Researcher: The target is a bifunctional nuclease family protein from Spirosoma foliorum, possibly just one domain: MVMGYFEAQAIAIEMNALKATRPLTFDLLQTLLLAGNFSVKEIVIDAIINQLFYATVVLQTMDGELELDTIPSDAFVIALKNKAPMYIYRSVLKAYQDLELNKS

The starting binder is a nanobody, numbered sequentially along its chain: DVQLVESGGGVVQPGGSLRLSCVASGYDGSIRTAGWYRQAPGKEREKVAHINSYGSTYYADSAKGRFTISRDESKNTVYLQMNSLRPEDTAAYYCRARMEGLVRLYWGQGTLVTVSS

Structure prediction before any mutation:
Amino acid sequence: MVMGYFEAQAIAIEMNALKATRPLTFDLLQTLLLAGNFSVKEIVIDAIINQLFYATVVLQTMDGELELDTIPSDAFVIALKNKAPMYIYRSVLKAYQDLELNKS
Amino acid sequence: DVQLVESGGGVVQPGGSLRLSCVASGYDGSIRTAGWYRQAPGKEREKVAHINSYGSTYYADSAKGRFTISRDESKNTVYLQMNSLRPEDTAAYYCRARMEGLVRLYWGQGTLVTVSS
């Protein structure tokens, strides 16, 4: 799973002393956020559909707030790099818990 | 340009019910996400409820079990059913929404809810 590997590596670098010798995709994304004067207000895990989670990134800009659709792995990296709060809707968490109970 | 218009506010006794409506217009597309916020005098605005295009919902602890957010896509409208109202629910209520195909969040002008004997 190539996407999961990149997300995991980015998280490890952000949380530990391991540094890449060249920009990762998320470092470029962070640079774009800074260049555009966007701040990350929050991230919300706001849906589970067919056992897949979805997330929303809320950005503050000079023109108001924006919502961007994404997946939790990307949202988590963005939250860490920007020290933004991360939330999950209780209805989504309950739906996940119900799925896990039925799996046995 | 996108406009959100709230309605359904009013004065109600404690224990009563109100249904707020938020109608989106000025854009040829449906509501993707929507929420209700409220602001009591002297207090900061707080999120009360939210619904996304997948039907997932959020409720603040103060609203859980009493308030229900829903939407009617055919009318491009979002509702907040408020039951078991208390004096502390007295506030101006604001709709906030993002439209399909856009990223900007819009605010409505608000509708006043007063809960008193």
């Amino acid at each position: 799973m190539v996407m999961g590997y990149f997300e995991a590596q980015a998280i490890a670098i952000e949380m530990n002393a391991l540094k890449a010798t060249r920009p990762l995709t998320f470092d470029l994304l962070q640079t774009l956020l800074l260049a555009g004067n966007f701040s990350v207000k929050e991230i919300v895990i706001d849906a589970i559909i067919n056992q897949l989670f979805y997330a929303t990134v809320v950005l503050q800009t000079m023109d108001g707030e924006l919502e961007l659709d994404t997946i939790p792995s990307d949202a988590f990296v963005i939250a860490l790099k920007n020290k933004a709060p991360m939330y999950i809707y209780r209805s989504v968490l309950k739906a996940y818990q119900d799925l896990e109970l039925n799996k046995s | 340009d996108v406009q959100l218009v709230e309605s359904g506010g009013g004065v109600v006794q404690p224990g009563g019910s109100l249904r707020l409506s938020c109608v989106a217009s000025g854009y040829d597309g449906s509501i993707r996400t929507a929420g209700w916020y409220r602001q009591a005098p002297g207090k900061e605005r707080e999120k009360v409820a939210h619904i996304n295009s997948y039907g997932s919902t959020y409720y603040a602890d103060s609203a859980k079990g009493r308030f229900t957010i829903s939407r009617d896509e055919s009318k491009n409208t979002v509702y907040l059913q408020m039951n078991s109202l208390r004096p502390e629910d007295t506030a101006a209520y604001y709709c906030r929404a993002r439209m399909e195909g856009l990223v900007r969040l819009y605010w409505g002008q608000g509708t006043l809810v007063t809960v008193s004997s």

Where does it sit?

Modeller: On the target's acidic Glu65–Asp69 strand, the Asp46–Ile49 strand, and Tyr89 with the helix that follows. All structures and outcomes here are computed, and none has been checked by experiment.

Researcher: The start is our first baseline. What about Thr33→Tyr + Tyr54→Met + Tyr58→His? Thr33 hydrogen-bonds to target Glu67, binder Tyr54 rests on target Ala47 and Ile49, and Tyr58 on target Tyr89.

Modeller: Predicted affinity falls sharply. No reliable pose emerges, so the contacts cannot tell us why.

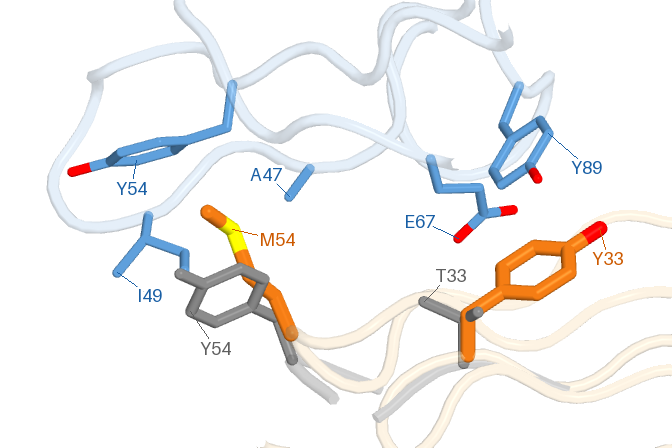
Tyr54→Met and Thr33→Tyr overlaid on the baseline pose near target Ile49 and Glu67, with old side chains gray, new ones orange and target residues blue. The close-ups each come from a single predicted structure, whose polar contacts are dashed; only those that persist from model to model count as bonds in the text.

Researcher: Asn52→Gln + Arg96→Leu + Val103→Leu? Asn52 bonds to the target's Asp46 backbone. In CDR3, Arg96 forms a salt bridge with target Glu65, and Val103 pairs backbones with Glu67 while touching Leu66 and Leu68.

Modeller: This is expected to hurt. The mutant's placement is uncertain, and no single substitution can be blamed.

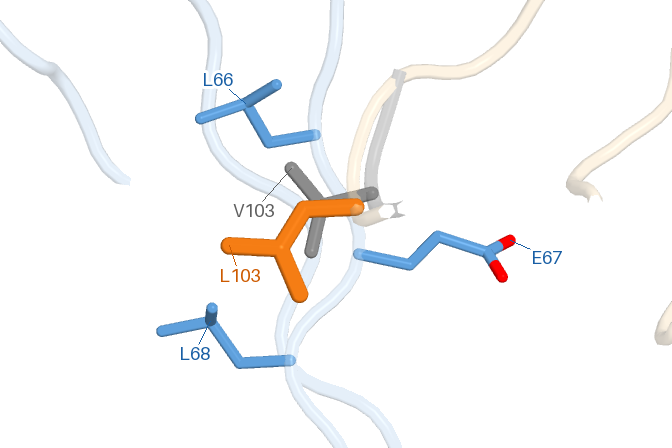
Val103→Leu beside target Leu66, Glu67 and Leu68.

Researcher: Tyr58→Ala + Arg98→Tyr + Leu105→Ile? Tyr58 touches target Tyr89, Arg98 salt-bridges Glu67 and Asp69, and Leu105 pairs backbones with Glu65.

Modeller: Predicted affinity drops steeply, with no dependable pose. Removing a positive charge from the acidic strand may contribute.

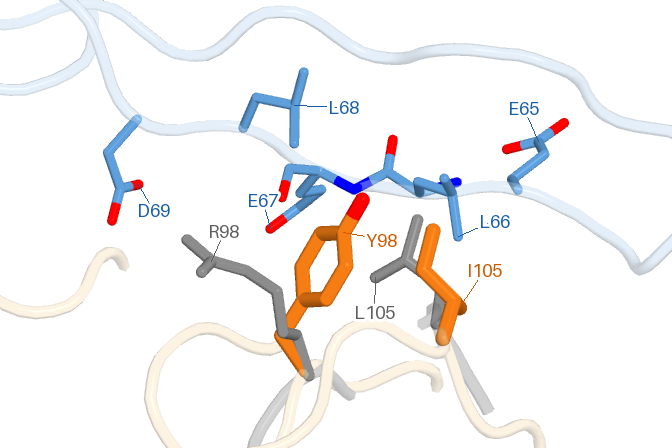
Arg98→Tyr and Leu105→Ile overlaid on the baseline pose along target Glu65–Asp69.

Researcher: Tyr54→Phe + Arg96→Gly + Val103→Lys? The old residues meet target Ile49, Glu65 and the Leu66/Leu68 pair, respectively.

Modeller: Expect it to hurt badly. The model cannot place this mutant, though lysine seems a poor partner for two leucines.

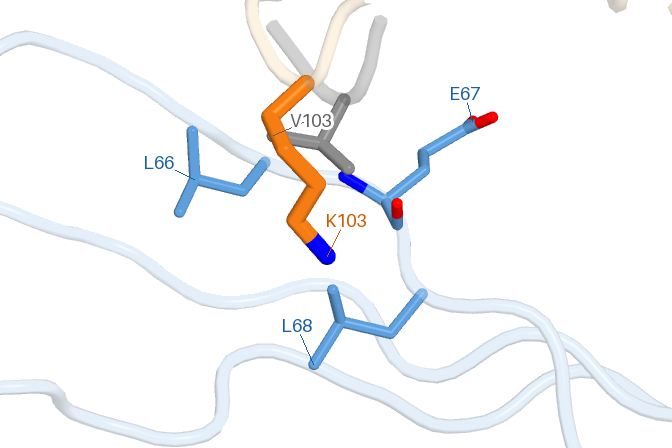
Val103→Lys overlaid on the baseline pose by target Leu66 and Leu68.

Researcher: Thr33→Asn + Ser56→Asp + Leu105→Phe? Thr33 bonds to target Glu67, Ser56 to the Asp46 backbone, and Leu105 lies against Glu65 and Glu67.

Modeller: There is a large fall in predicted affinity and no settled pose. Aspartate might be repelled by target Asp46.

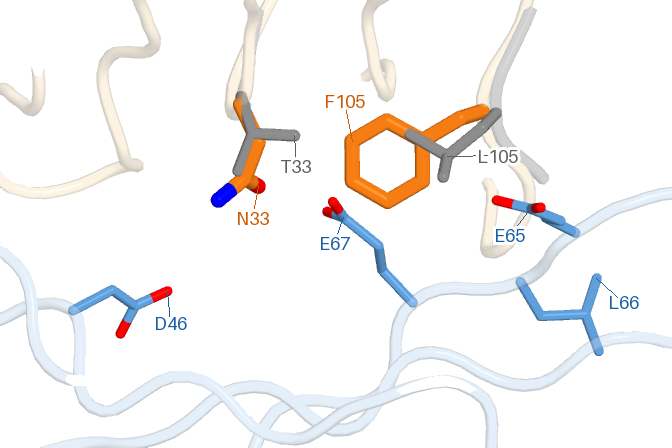
Leu105→Phe and Thr33→Asn overlaid on the baseline pose near target Glu65 and Glu67.

Researcher: Arg32→His + Ser56→Lys + Thr57→Asn? Arg32 salt-bridges target Asp69, Ser56 bonds to Asp46, and Thr57's backbone to Ser91.

Modeller: The combination is expected to hurt greatly. Without a trustworthy pose, the cause stays open.

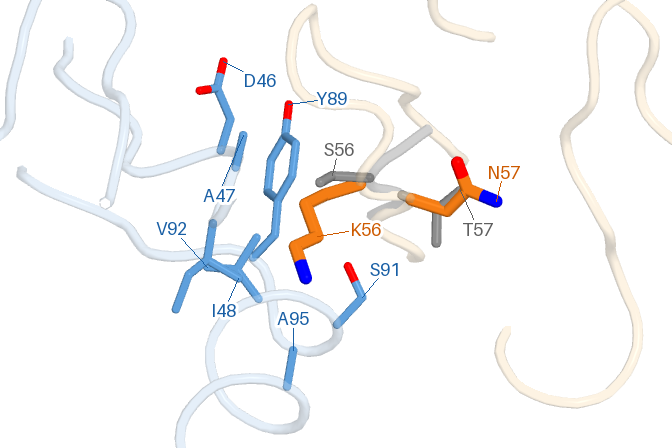
Ser56→Lys and Thr57→Asn overlaid on the baseline pose near target Asp46 and Ser91.

Researcher: Tyr54→Arg + Ser56→Trp + Tyr58→Asn, all in CDR2? These currently meet target Ala47 and Ile49, the Asp46 backbone, and Tyr89, respectively.

Modeller: Predicted affinity rises, making this the baseline. Trp56 spans target Ala47, Ile48, Tyr89, Ser91, Val92 and Ala95. Arg54 leans on target Ile49 and Tyr54, while Asn58 touches Met1, Val2 and Tyr89 and bonds to the Arg90 backbone. The indole plausibly fills a largely hydrophobic patch that serine cannot cover, although the three substitutions share the credit.

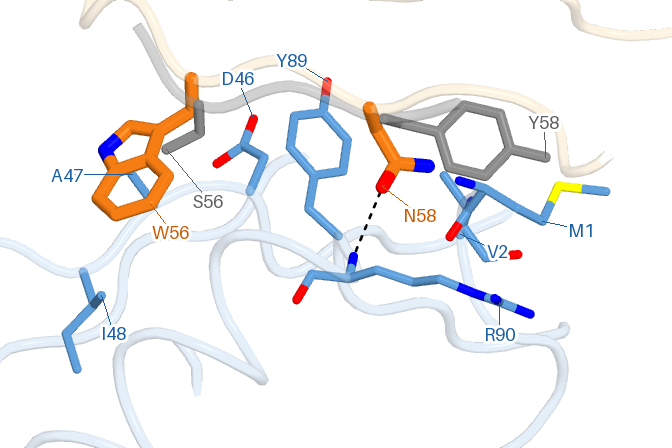
Ser56→Trp and Tyr58→Asn near target Ala47, Ile48, Tyr89 and Arg90.

Researcher: Ser30→Gly + Asn52→Gln + Arg96→His? Ser30 has no lasting contact, Asn52 bonds to the target's Asp46 backbone, and Arg96 bridges to Glu65 but sits near the like-charged Lys41.

Modeller: This is expected to help, and all three carry forward. Gln52 keeps the backbone bond, adds another bond to target Asp46, and nestles against it and Tyr89. His96 only grazes Glu65, and Gly30 makes no steady contact. Glutamine's reach and reduced repulsion from Lys41 may both matter. Gln52 also appeared in an earlier losing mutant, so it is no guarantee alone.

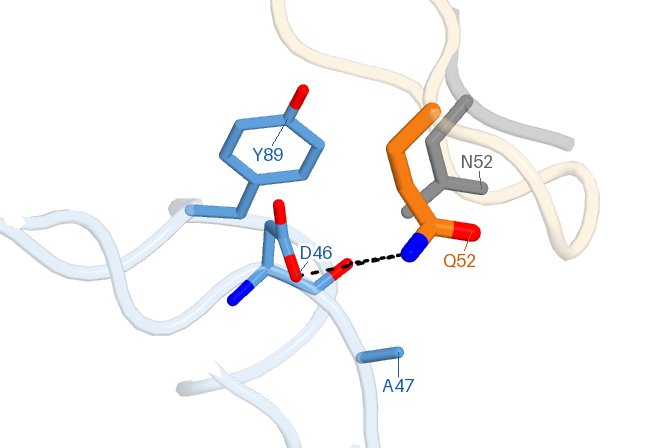
Asn52→Gln beside target Asp46, Ala47 and Tyr89.

Researcher: Arg32→Ala + Thr33→Ser + Asn58→Asp? Arg32 bridges to target Asp69, Thr33 touches and bonds to Glu67, and Asn58 meets Tyr89 and the Arg90 backbone.

Modeller: Predicted affinity rises, and this becomes the baseline. Ala32 gives up the salt bridge, Ser33 keeps the hydrogen bond, and Asp58 retains both contacts. Binder Tyr59's backbone gains a bond to target Arg90. A negative charge near that arginine may be favorable, and Arg32's bridge appears dispensable here.

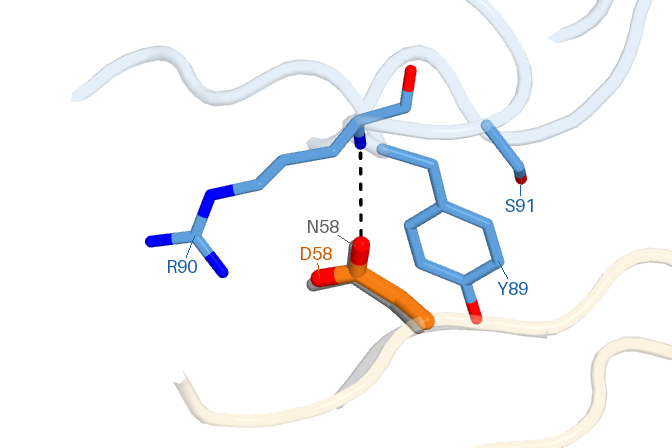
Asn58→Asp beside target Tyr89, Arg90 and Ser91.

Researcher: Ser33→Gln + Arg54→His + Leu105→Lys? Ser33 bonds to target Glu67, Arg54 lies on target Ile49 and Tyr54, and Leu105 runs alongside Glu65.

Modeller: Predicted affinity falls a long way. Lysine might seem suited to the glutamates, but there is no credible pose to support that.

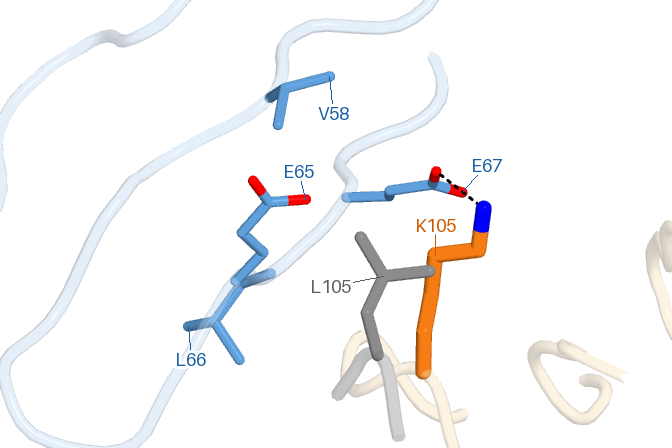
Leu105→Lys near target Val58, Glu65 and Glu67.

Researcher: Ser33→Lys + Arg98→Leu + Arg104→His? Ser33 bonds to target Glu67, Arg98 bridges to Glu67 and Asp69, and Arg104 bonds to the Asp63 backbone.

Modeller: They are expected to hurt substantially. Lys33 takes over both salt bridges and bonds to target Thr56, while Leu98 hardly reaches Glu67. His104 touches Asp63 and Leu66 without the hydrogen bond. Perhaps a charge supplied from CDR1 cannot replace Arg98's combination of charge and packing.

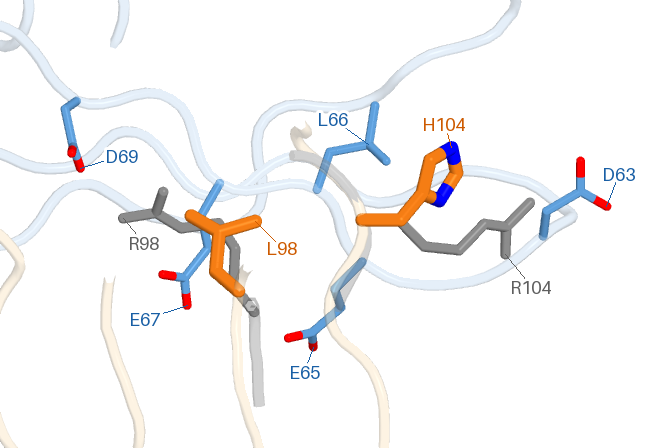
Arg104→His and Arg98→Leu near target Asp63, Glu67 and Asp69.

Researcher: Ser33→Phe + Asp58→Val + Arg104→Tyr? The old residues hydrogen-bond to target Glu67 and the Arg90 and Asp63 backbones, respectively.

Modeller: A steep fall in predicted affinity follows. The pose is unresolved, but phenylalanine and valine side chains cannot make hydrogen bonds, which may contribute.

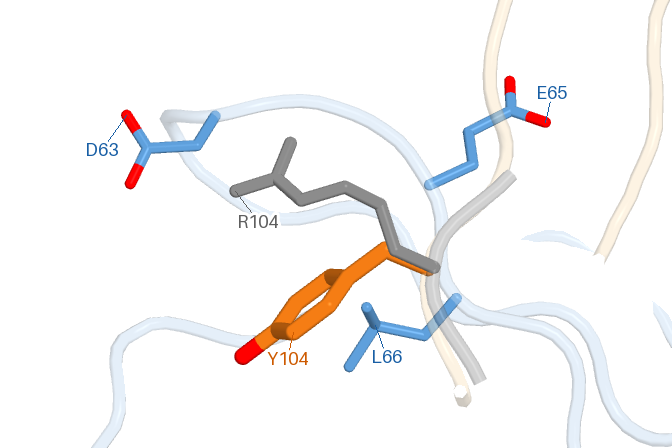
Arg104→Tyr overlaid on the baseline pose near target Asp63 and Leu66.

Researcher: Ser53→Thr + Asp58→Tyr + Leu105→Pro? Ser53 brushes target Asp69, Asp58 meets Tyr89 and Arg90, and Leu105 pairs backbones with Glu65.

Modeller: This should hurt badly, by the prediction, and no firm pose appears. Proline lacks a backbone NH and could disrupt strand pairing, though that would not explain the other losses involving position 105.

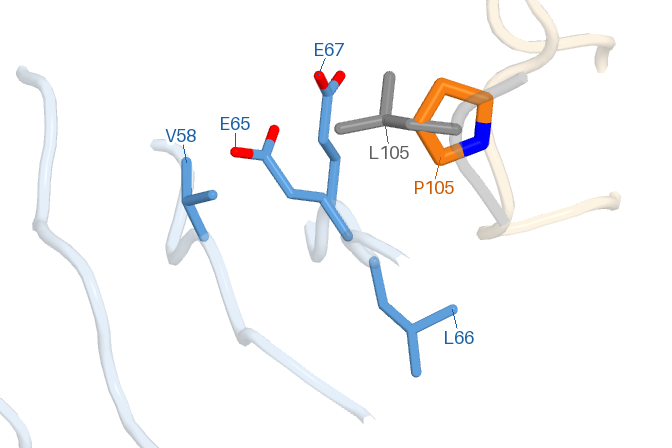
Leu105→Pro by target Glu65, Leu66 and Glu67.

Researcher: Ser33→Lys + His50→Asn + Arg98→Tyr? Ser33 bonds to target Glu67, His50 to Tyr89, and Arg98 bridges to Glu67 and Asp69.

Modeller: Predicted affinity falls heavily. Lys33 again bridges both acids, Tyr98 merely rests on Glu67, and Asn50 keeps the Tyr89 bond. CDR2 gains some contacts, but Trp56 loses target Tyr89, Thr57 loses Ser91, and Gln52 loses a bond to Asp46. Moving the charge may unsettle the neighboring loop.

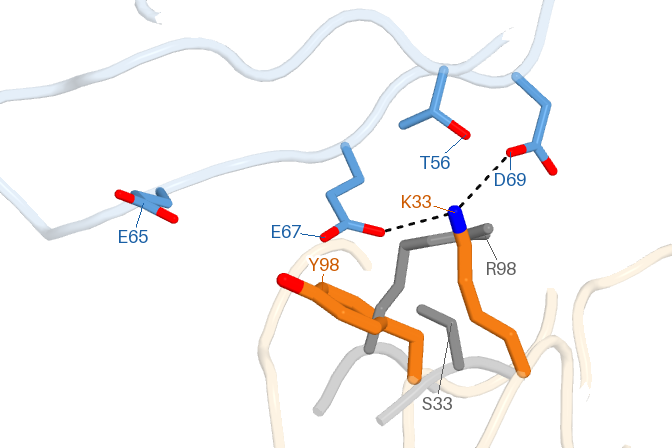
Arg98→Tyr and Ser33→Lys near target Thr56, Glu67 and Asp69.

Researcher: Ser53→Thr + Val103→Leu + Leu105→Trp? Ser53 skims target Asp69, while Val103 and Leu105 pair backbones with Glu67 and Glu65.

Modeller: It is expected to hurt considerably, with no convincing placement. Larger side chains might crowd the paired strands, but that is conjecture.

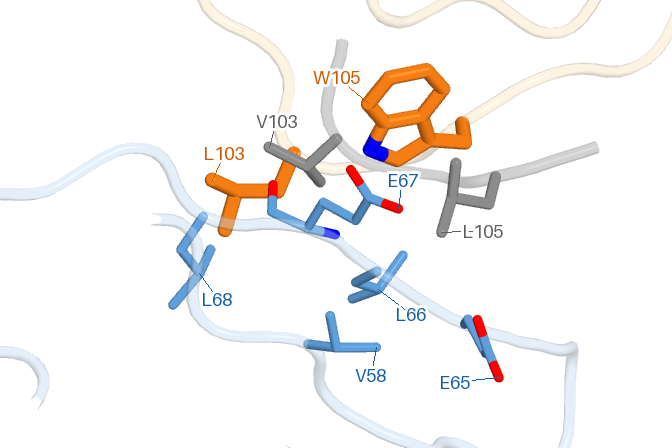
Leu105→Trp and Val103→Leu along target Glu65–Leu68.

Researcher: Ile51→Tyr + Trp56→Gln + Asp58→Thr? Ile51 scarcely touches target Tyr89, Trp56 covers the patch between Ile48 and Val92, and Asp58 bonds to the Arg90 backbone.

Modeller: Predicted affinity drops sharply, and the pose shifts. Gln56 touches target Ala47 and bonds to the Ile48 backbone but leaves the helix. Thr58 keeps only Tyr89, Tyr51 has no stable contact, and the bonds from His50 and Thr57 disappear. This fits the idea that Trp56 and Asp58 secure CDR2 against the helix.

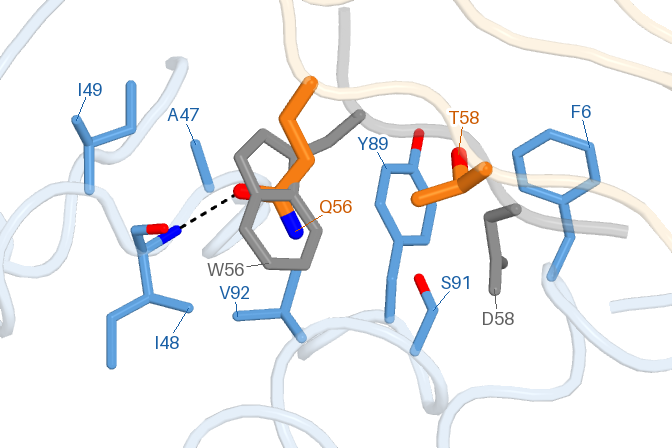
Trp56→Gln and Asp58→Thr near target Ala47, Ile48, Tyr89 and Val92.

Researcher: Which design comes out best overall?

Modeller: The baseline carrying Ser30→Gly + Arg32→Ala + Thr33→Ser + Asn52→Gln + Tyr54→Arg + Ser56→Trp + Tyr58→Asp + Arg96→His. Its predicted affinity is far above the start's, with moderate confidence in the interface.

Its sequence is: DVQLVESGGGVVQPGGSLRLSCVASGYDGGIASAGWYRQAPGKEREKVAHIQSRGWTDYADSAKGRFTISRDESKNTVYLQMNSLRPEDTAAYYCHARMEGLVRLYWGQGTLVTVSS

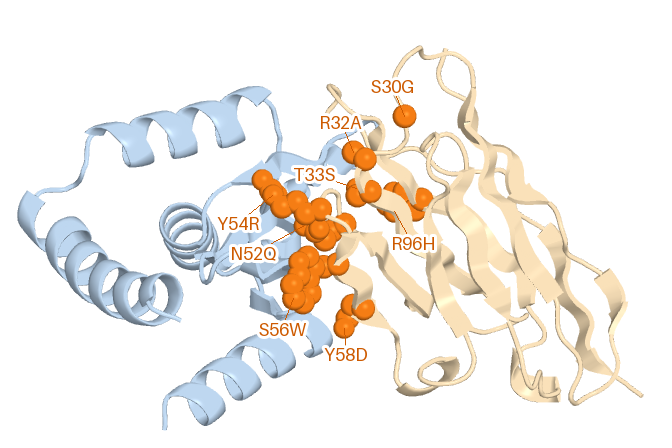
The final complex, with the target pale blue, the binder pale orange and the changed side chains as orange spheres.

Researcher: What does this target want from a binder?

Modeller: Substitutions always came in groups, so individual roles are inferred. In CDR2, the predictions favor a large aromatic at 56, lying between the target's Ala47–Ile48 and its helix. Around it, they favor Gln52 bonding to target Asp46, His50 to Tyr89, Arg54 resting on Ile49, and acidic residues at 58 and 61 near Arg90.

Along the target's acidic strand, they favor Arg98 facing Glu67 and Asp69, a small hydroxyl side chain at 33, and Arg104 reaching Asp63. Aliphatic Val103 and Leu105 supply the backbone pairing.

They disfavor mutants that enlarge position 33, replace Arg98, Val103 or Leu105, or trade Trp56 for a smaller polar residue. Not every salt bridge is needed, since those from binder Arg32 and Arg96 are lost as predicted affinity rises.